# Shaping a minibinder interface with a TfoX/Sxy family protein

The target was a TfoX/Sxy family protein from a Chloroflexota bacterium. Its binding site was built from strands and loops, with exposed nonpolar side chains lying among basic residues.

Target sequence: MAEHAMPSFSKSPPELAERFASVLDSYPQATRRKMFGYPAAFVGGNMATGLFRDRWVVRLPDDQVEAAKASGAESFEPAPGRRMKAFVLIPATDVEDDERIRGWVERGLAHAGSMPTKG

The starting design, a minibinder of 83 residues: PPRRLSDREVRRALIEARRQGFGPEALLEIFLFLAFPGSPEFQDIAASPSAGREALRAFYEREKSRLSPEKRRLAEEILRELQ

Folding the sequences together gives this model.
Amino acid sequence: MAEHAMPSFSKSPPELAERFASVLDSYPQATRRKMFGYPAAFVGGNMATGLFRDRWVVRLPDDQVEAAKASGAESFEPAPGRRMKAFVLIPATDVEDDERIRGWVERGLAHAGSMPTKG
Amino acid sequence: PPRRLSDREVRRALIEARRQGFGPEALLEIFLFLAFPGSPEFQDIAASPSAGREALRAFYEREKSRLSPEKRRLAEEILRELQ
């Protein structure tokens, strides 16, 4: 594997950041704040969904992560060797579809809302 | 187990993030994520709505003895910017 792959943090495209905000406007139960400088949304102090570079990330229960990957979601690994098992990258084609992206976001918000509150 | 990044790798990642316009709060989060691979305590702090730069700073102060001098210098530079 290419160890020379450097971890890299680049800003989300403005259009994606605007779309994230627009979609999240439908879910007032979520609290938005930056995480690692990226837009993110939380329920009860648990991160539910957010952006990373040009991708959209969602947190899912363990039993849903594998099904999501079978449907085209990808493992989330923001730096080499740093896979975040509870999170997946939403397929880019689903991000472009309003109904599909809302489905992903709602699943992430429901999951985060079912977790113990942090605070 | 997550690979531990060299001083040069962390430094270059921070330089690039700074070039991309990430501010010192984001840089601190990025630094800690890279410097303490797989730390569940860091991940809990970073995701907490009541935590903030003070909790991240406290985590760093508790754990900094595990870091090389160069990584500590990089972190201290960021922390000075947050004052």

All structures and outcomes described here were computed with a structural model, and remain plausible predictions untested by measurement.

In the starting complex, the binder's N-terminal loop and first helix lay along the target's N-terminal segment. The second helix met target Phe9, Phe36 and Arg82, while the third helix and the following loop reached target Arg33, Gly45 and Lys118. All mutations were made in the binder, and each variant was compared with its parent, the best design at that point.

## The surface around target Phe9 and Phe36

The first variant combined alanine 17 to phenylalanine with phenylalanine 42 to methionine, and in simulations of the complex it was predicted to bind far less favorably than the parent. Binder Ala17 had only grazed target Phe9, while binder Phe42 had rested against target Phe36. The variant could not be placed reliably on the target, so no new contacts were available to explain the loss.

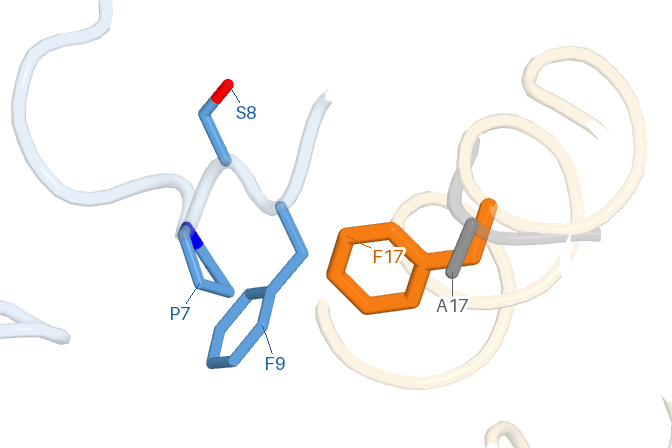
Alanine 17 to phenylalanine, with the old side chain in gray, the new one in orange, and target Pro7, Ser8 and Phe9 in blue. Dashes in these pictures mark polar contacts in a single prediction; the text counts only contacts that most of the models share.

When alanine 26 to lysine and glutamate 29 to arginine were introduced, the predicted verdict was a severe impairment of binding. Binder Ala26 had sat near target Phe36 and Gly37, and binder Glu29 had lain against that phenylalanine and hydrogen-bonded to its backbone. No dependable complex emerged; long, positive side chains on the second helix may have been hard to accommodate there.

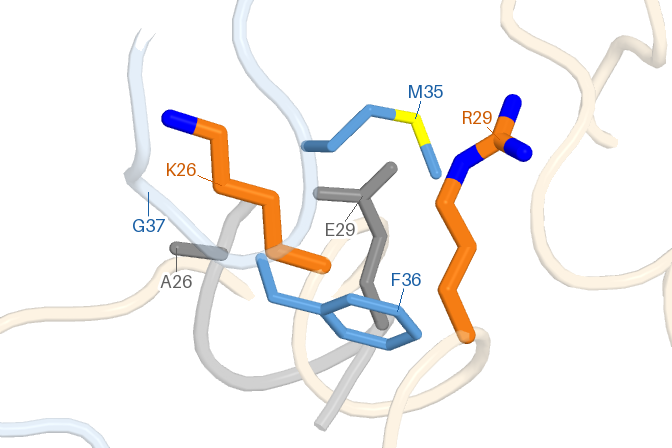
Glutamate 29 to arginine and alanine 26 to lysine, beside target Met35, Phe36 and Gly37.

With phenylalanine 22 to leucine and alanine 47 to asparagine, the binder was expected to hold the target much less avidly. From its loop, binder Phe22 had covered target Phe9, Ser10, Lys11, Gly37 and Tyr38, of which leucine reached only Phe9 and Lys11. Binder position 47 stayed marginal, so the missing aromatic ring seemed the likelier cause, although it was not tested alone.

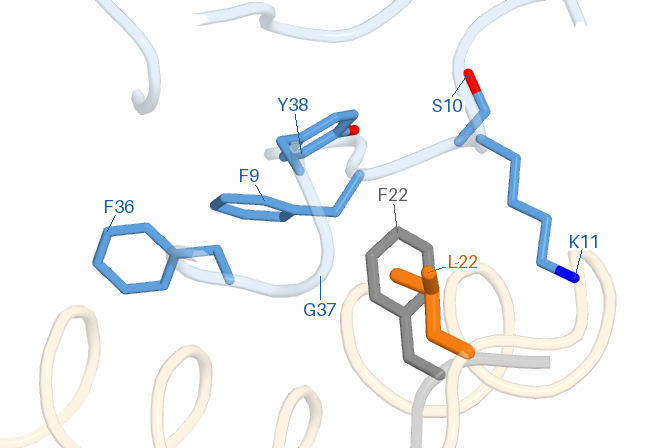
Phenylalanine 22 to leucine among target Phe9, Ser10, Lys11, Gly37 and Tyr38.

Simulations predicted that the variant carrying only glutamate 29 to tyrosine would bind far less favorably than the parent. Its position on the target was uncertain. A bulky ring probably could not stand in for the carboxylate that had accepted a hydrogen bond from the backbone of target Phe36.

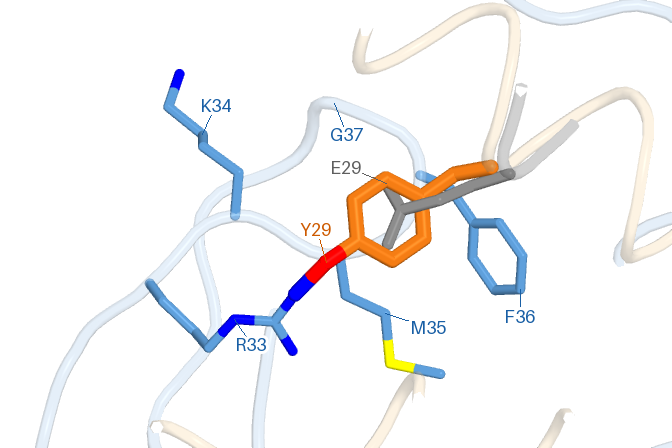
Glutamate 29 to tyrosine beside the target segment from Arg33 to Gly37.

For glutamine 20 to isoleucine together with alanine 47 to proline, the computed verdict was impaired binding. Binder Ile20 still touched target Ser10, but Pro47 made no lasting contact, and nearby binder Pro49 left target Gly45. Proline lacks an amide hydrogen and restricts the backbone, so it may have disturbed the end of the third helix.

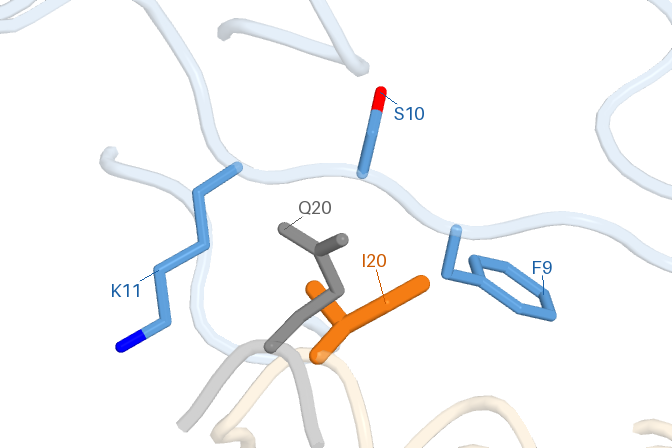
Glutamine 20 to isoleucine near target Phe9, Ser10 and Lys11.

With glutamine 20 to glutamate and isoleucine 30 to methionine, the binder was predicted to bind more avidly, and this variant became the parent. Binder Glu20, on the first helix, kept the contact with target Ser10 and added a hydrogen bond to the backbone of target Lys11. Binder Met30, longer and more flexible than isoleucine, reached target Phe36 as well as Phe9. Either mutation could have supplied the gain.

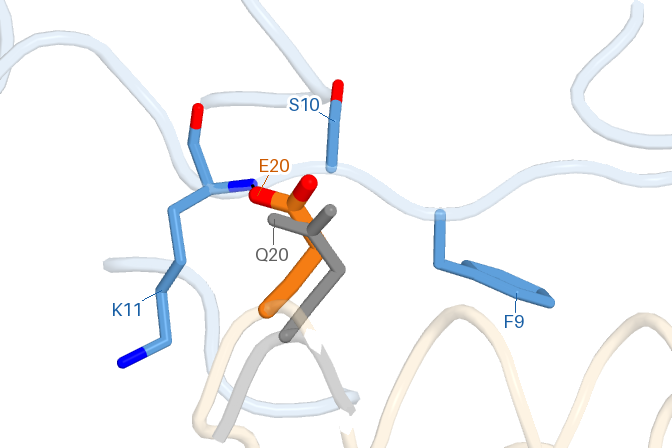
Glutamine 20 to glutamate near target Phe9, Ser10 and Lys11.

## The aromatic centre and its polar flanks

A variant combining glutamate 29 to arginine, proline 37 to glutamate and aspartate 44 to arginine bound far less favorably in the modelled complex. Salt bridges from binder Glu29 to target Arg33 and from binder Asp44 to target Lys118 disappeared, as did the hydrogen bond to target Phe36. Binder Glu37 only brushed target Arg82, where proline had rested. Placing positive charges opposite basic residues plausibly contributed.

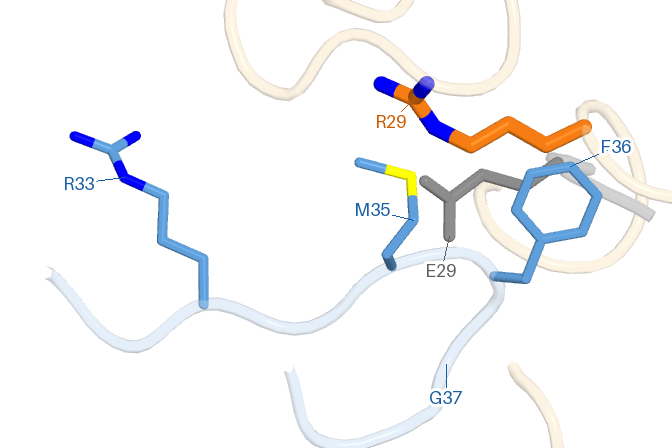
Glutamate 29 to arginine beside target Arg33, Met35 and Phe36.

When arginine 3 to lysine, leucine 5 to methionine and proline 49 to arginine were introduced, the prediction was weaker binding. The contacts did not readily explain this. Binder Lys3 kept the backbone bond to target Arg82, Met5 settled against target Pro7 and Arg82, and Arg49 added contact with target Phe42 and a backbone bond to target Gly45, although binder Ala13 lost target Pro7.

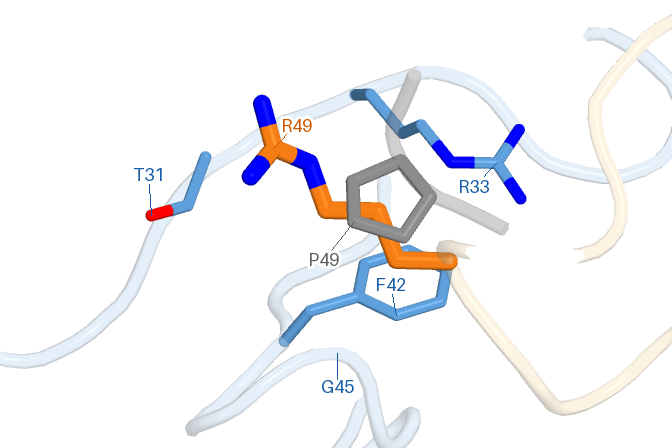
Proline 49 to arginine near target Thr31, Arg33, Phe42 and Gly45.

With proline 2 to aspartate, alanine 26 to tyrosine and phenylalanine 33 to glutamate, much less avid binding was expected. Binder Asp2 remained peripheral, while Tyr26 met target Lys34, Phe36 and Gly37. On the second helix, Glu33 formed a salt bridge with target Arg82 but gave up the ring's contacts with target Pro78 and Ala79. Binder Arg3 and Leu34 also lost their backbone bonds to that arginine, and the new charge pair apparently could not compensate.

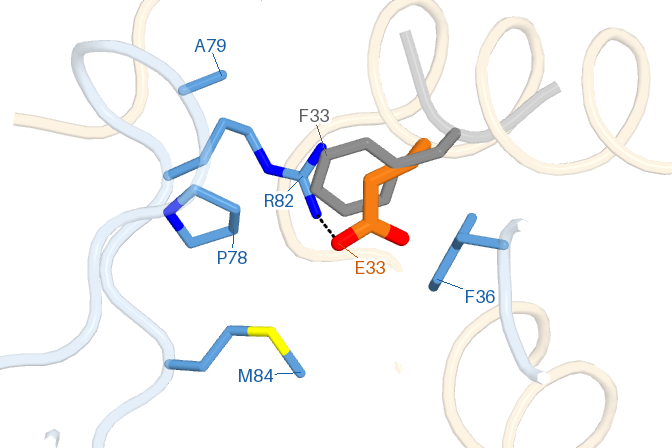
Phenylalanine 33 to glutamate among target Phe36, Pro78, Ala79 and Arg82.

In the simulated complex, glutamate 16 to alanine with phenylalanine 42 to methionine gave less favorable predicted binding than the parent. Binder Glu16 had hydrogen-bonded to target Ser8, and binder Phe42 had leaned on target Phe36. Neither replacement held a steady contact, so either loss could have mattered.

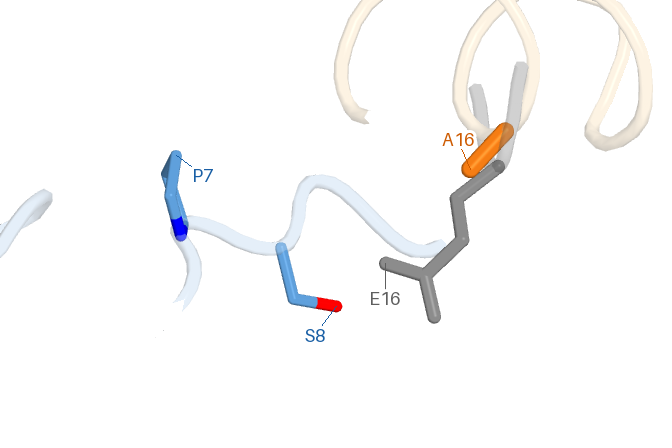
Glutamate 16 to alanine beside target Pro7 and Ser8.

For proline 2 to leucine, phenylalanine 22 to tryptophan and glutamate 29 to phenylalanine, the modelled verdict was a large impairment. No reliable binding geometry was found. Tryptophan may have been too large for the niche by target Phe9 and Tyr38, and phenylalanine could not reproduce glutamate's polar bonds to target Arg33 and Phe36.

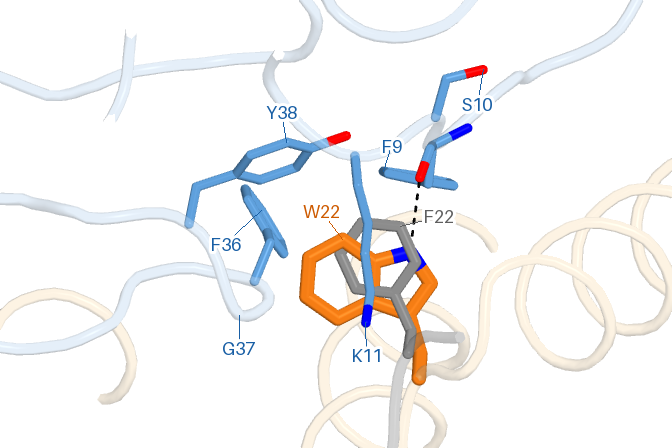
Phenylalanine 22 to tryptophan among target Phe9, Lys11, Gly37 and Tyr38.

With alanine 13 to valine and glutamate 29 to phenylalanine, the binder was predicted to bind far less avidly. Binder Val13 added target Phe9 to the existing contact with target Pro7. Binder Phe29 lay against target Met35 and Phe36, but glutamate's salt bridge and hydrogen bond were gone, and binder Phe42 left target Phe36. Added nonpolar contact seemed a poor exchange for these interactions.

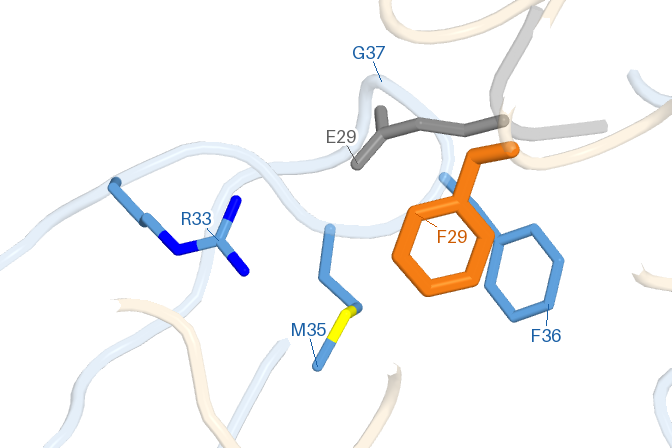
Glutamate 29 to phenylalanine beside target Arg33, Met35 and Phe36.

## The binder's loops at the rim of the site

In simulations, the leucine 5 to tyrosine variant was predicted to bind far more favorably, and it became the parent. Leucine, in the binder's N-terminal loop, had only skimmed target Pro7 and Arg82. Tyrosine nestled against both and against target Ala79, and hydrogen-bonded to the backbone of target Pro80. Binder Arg3 also gained contacts with target Pro80 and Gly81, including a backbone bond to the latter. A broad ring tipped with a hydroxyl probably filled the gap and steadied the loop.

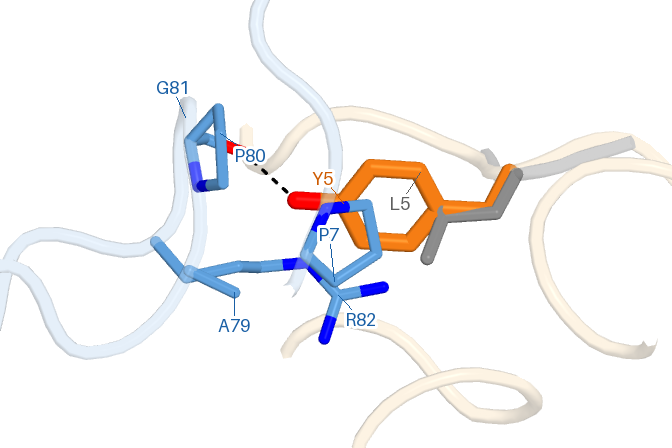
Leucine 5 to tyrosine among target Pro7, Ala79, Pro80 and Arg82.

When tyrosine 5 to arginine, glutamate 9 to methionine and alanine 51 to arginine were introduced, predicted binding was severely impaired. Neither new arginine engaged the target steadily, and binder position 9 shifted from target Met6 to Pro7. Binder Arg3 lost its backbone bond to target Gly81, consistent with the loop loosening once tyrosine was gone.

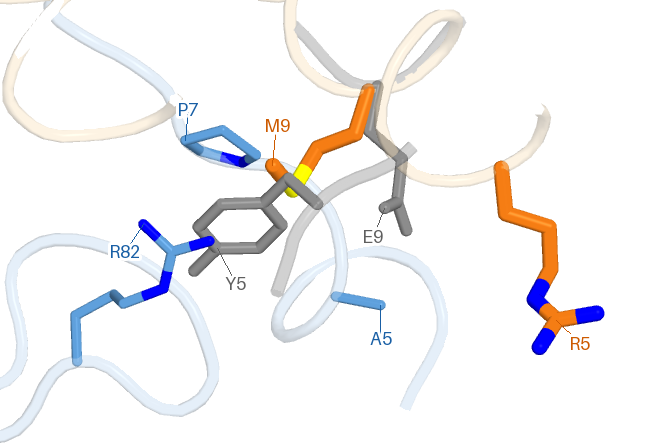
Tyrosine 5 to arginine and glutamate 9 to methionine near target Ala5, Pro7 and Arg82, with the old binder superimposed on the new pose.

With alanine 47 to threonine, proline 49 to glutamate and serine 50 to asparagine, more avid binding was expected, and all three mutations were carried forward. Binder Thr47 and Glu49 made backbone-to-backbone hydrogen bonds with target Met47 and Gly45, respectively. Glu49 also bonded to target Thr31, and binder Asn50 to the backbone of target Lys118 and Gly119. This network apparently outweighed the loss of hydrogen bonds to target Lys11 and Arg33.

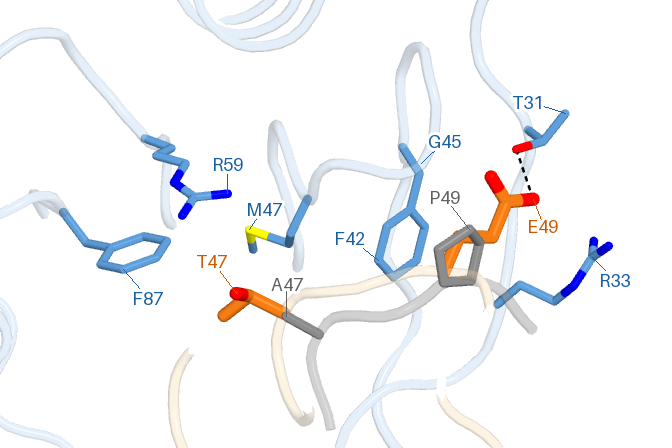
Proline 49 to glutamate and alanine 47 to threonine near target Thr31, Phe42, Gly45 and Met47.

## The helical face and its adjoining loops

The variant with alanine 13 to proline, glutamate 29 to lysine and phenylalanine 33 to leucine was predicted to bind less favorably than the parent. Binder Pro13 and Leu33 kept their predecessors' contacts, and both reached target Phe9. However, Lys29 lacked the hydrogen bond to target Phe36, and the binder's N-terminal loop withdrew from target Ala79 and Gly81. Proline may also have strained the first helix.

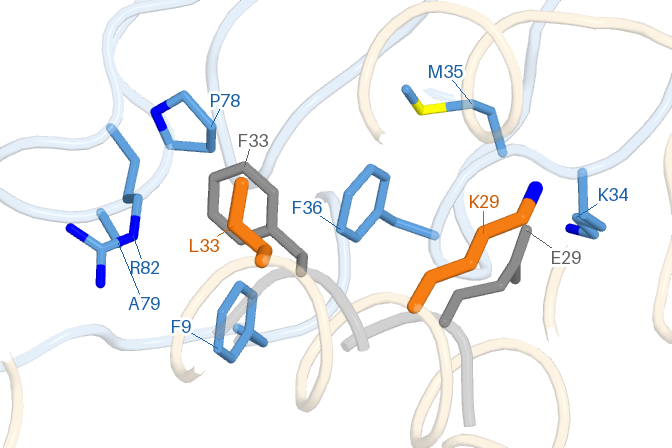
Phenylalanine 33 to leucine and glutamate 29 to lysine among target Phe9, Phe36, Pro78 and Arg82.

For proline 2 to tyrosine, glutamate 29 to phenylalanine and aspartate 44 to glutamine, the computed verdict was impairment. Binder Tyr2 gained a firmer contact with target Arg82, but removing the carboxylates eliminated the hydrogen bond to target Phe36 and the salt bridge to target Lys118. Binder Phe42 and Ala46 also parted from target Phe36, perhaps displaced by the new ring at position 29.

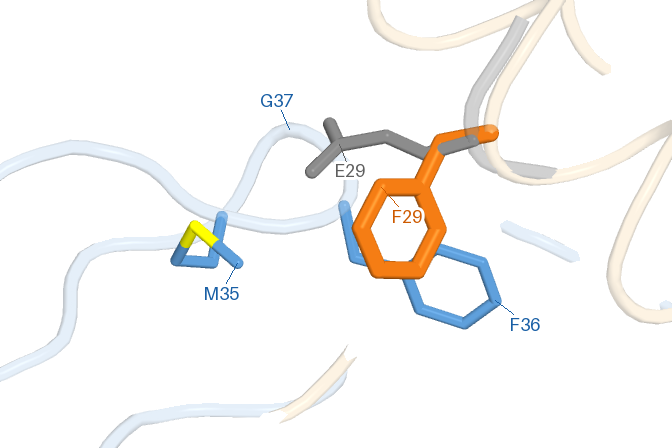
Glutamate 29 to phenylalanine beside target Met35, Phe36 and Gly37.

With glutamate 20 to glutamine, methionine 30 to isoleucine and threonine 47 to alanine, all returns to starting residues, the binder was predicted to bind less avidly. Binder Gln20 only grazed target Ser10, and Ile30 no longer reached target Phe36. Binder Ala47 retained the backbone bond to target Met47, which therefore did not require threonine.

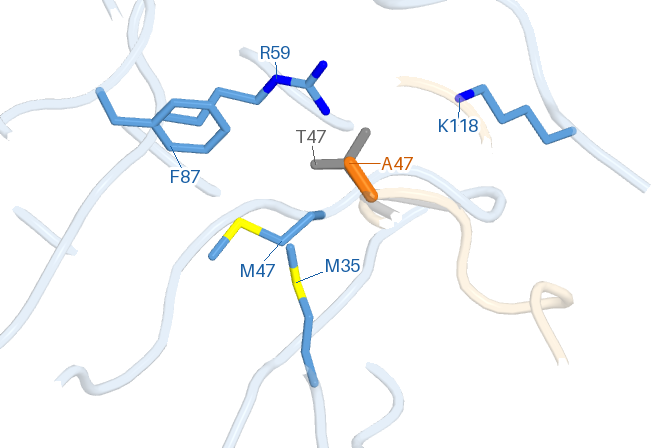
Threonine 47 to alanine near target Met35, Met47, Arg59 and Phe87.

In simulations, a variant combining tyrosine 5 to glutamate, glutamate 9 to lysine and glutamate 49 to arginine was predicted to bind far less favorably. Binder positions 5 and 9 both disengaged, and binder Arg3 lost its hydrogen bonds to target Ala5 and Gly81. Binder Arg49 kept the backbone bond to target Gly45 but not the bond to target Thr31. Losses in either loop could have contributed.

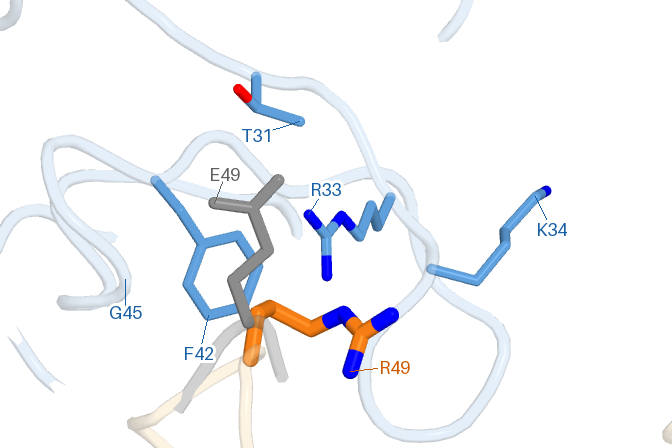
Glutamate 49 to arginine near target Thr31, Arg33, Phe42 and Gly45.

## The interface as a whole

The best design overall carried leucine 5 to tyrosine, glutamine 20 to glutamate, isoleucine 30 to methionine, alanine 47 to threonine, proline 49 to glutamate and serine 50 to asparagine. It was predicted to bind far more favorably than the starting design, and its interface was modelled with confidence.

Final sequence: PPRRYSDREVRRALIEARREGFGPEALLEMFLFLAFPGSPEFQDIATSENAGREALRAFYEREKSRLSPEKRRLAEEILRELQ

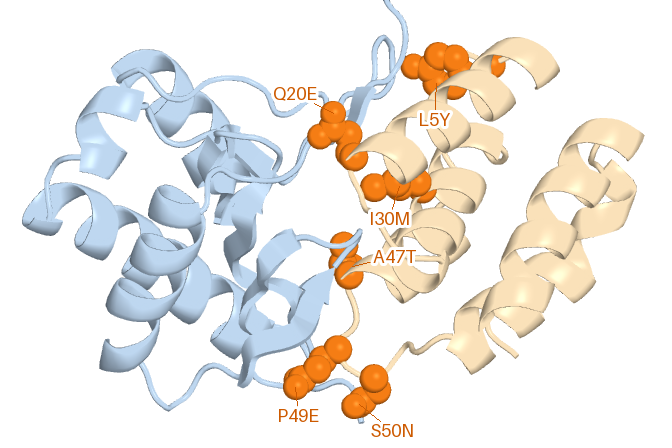
The final complex, with the target in pale blue, the binder in pale orange, and side chains differing from the start as orange spheres.

The predictions favored a binder that covered target Phe9 and Phe36 with nonpolar side chains, namely phenylalanines at positions 22, 33 and 42 and a flexible methionine at 30. The clearest preferences, each supported by a lone mutation, were for tyrosine at binder position 5, bridging target Pro7 and the loop around target Pro80, and for glutamate at 29, bonding to the backbone of target Phe36.

Around this centre, the predictions favored acidic or polar binder residues: Glu20 by target Ser10, Asp44 opposite target Lys118, Glu49 by target Thr31 and Asn50 at the target's C-terminus, with backbone bonds from positions 47 and 49. These preferences came from combined mutations and were individually less certain.

The predictions disfavored aromatic or basic residues at binder position 29, as well as combinations that placed a charge at 5, replaced the central phenylalanines, put proline in a helix or exchanged interface acids for bases. Additional contacts alone did not ensure better predicted binding, particularly when existing hydrogen bonds or aromatic packing were given up.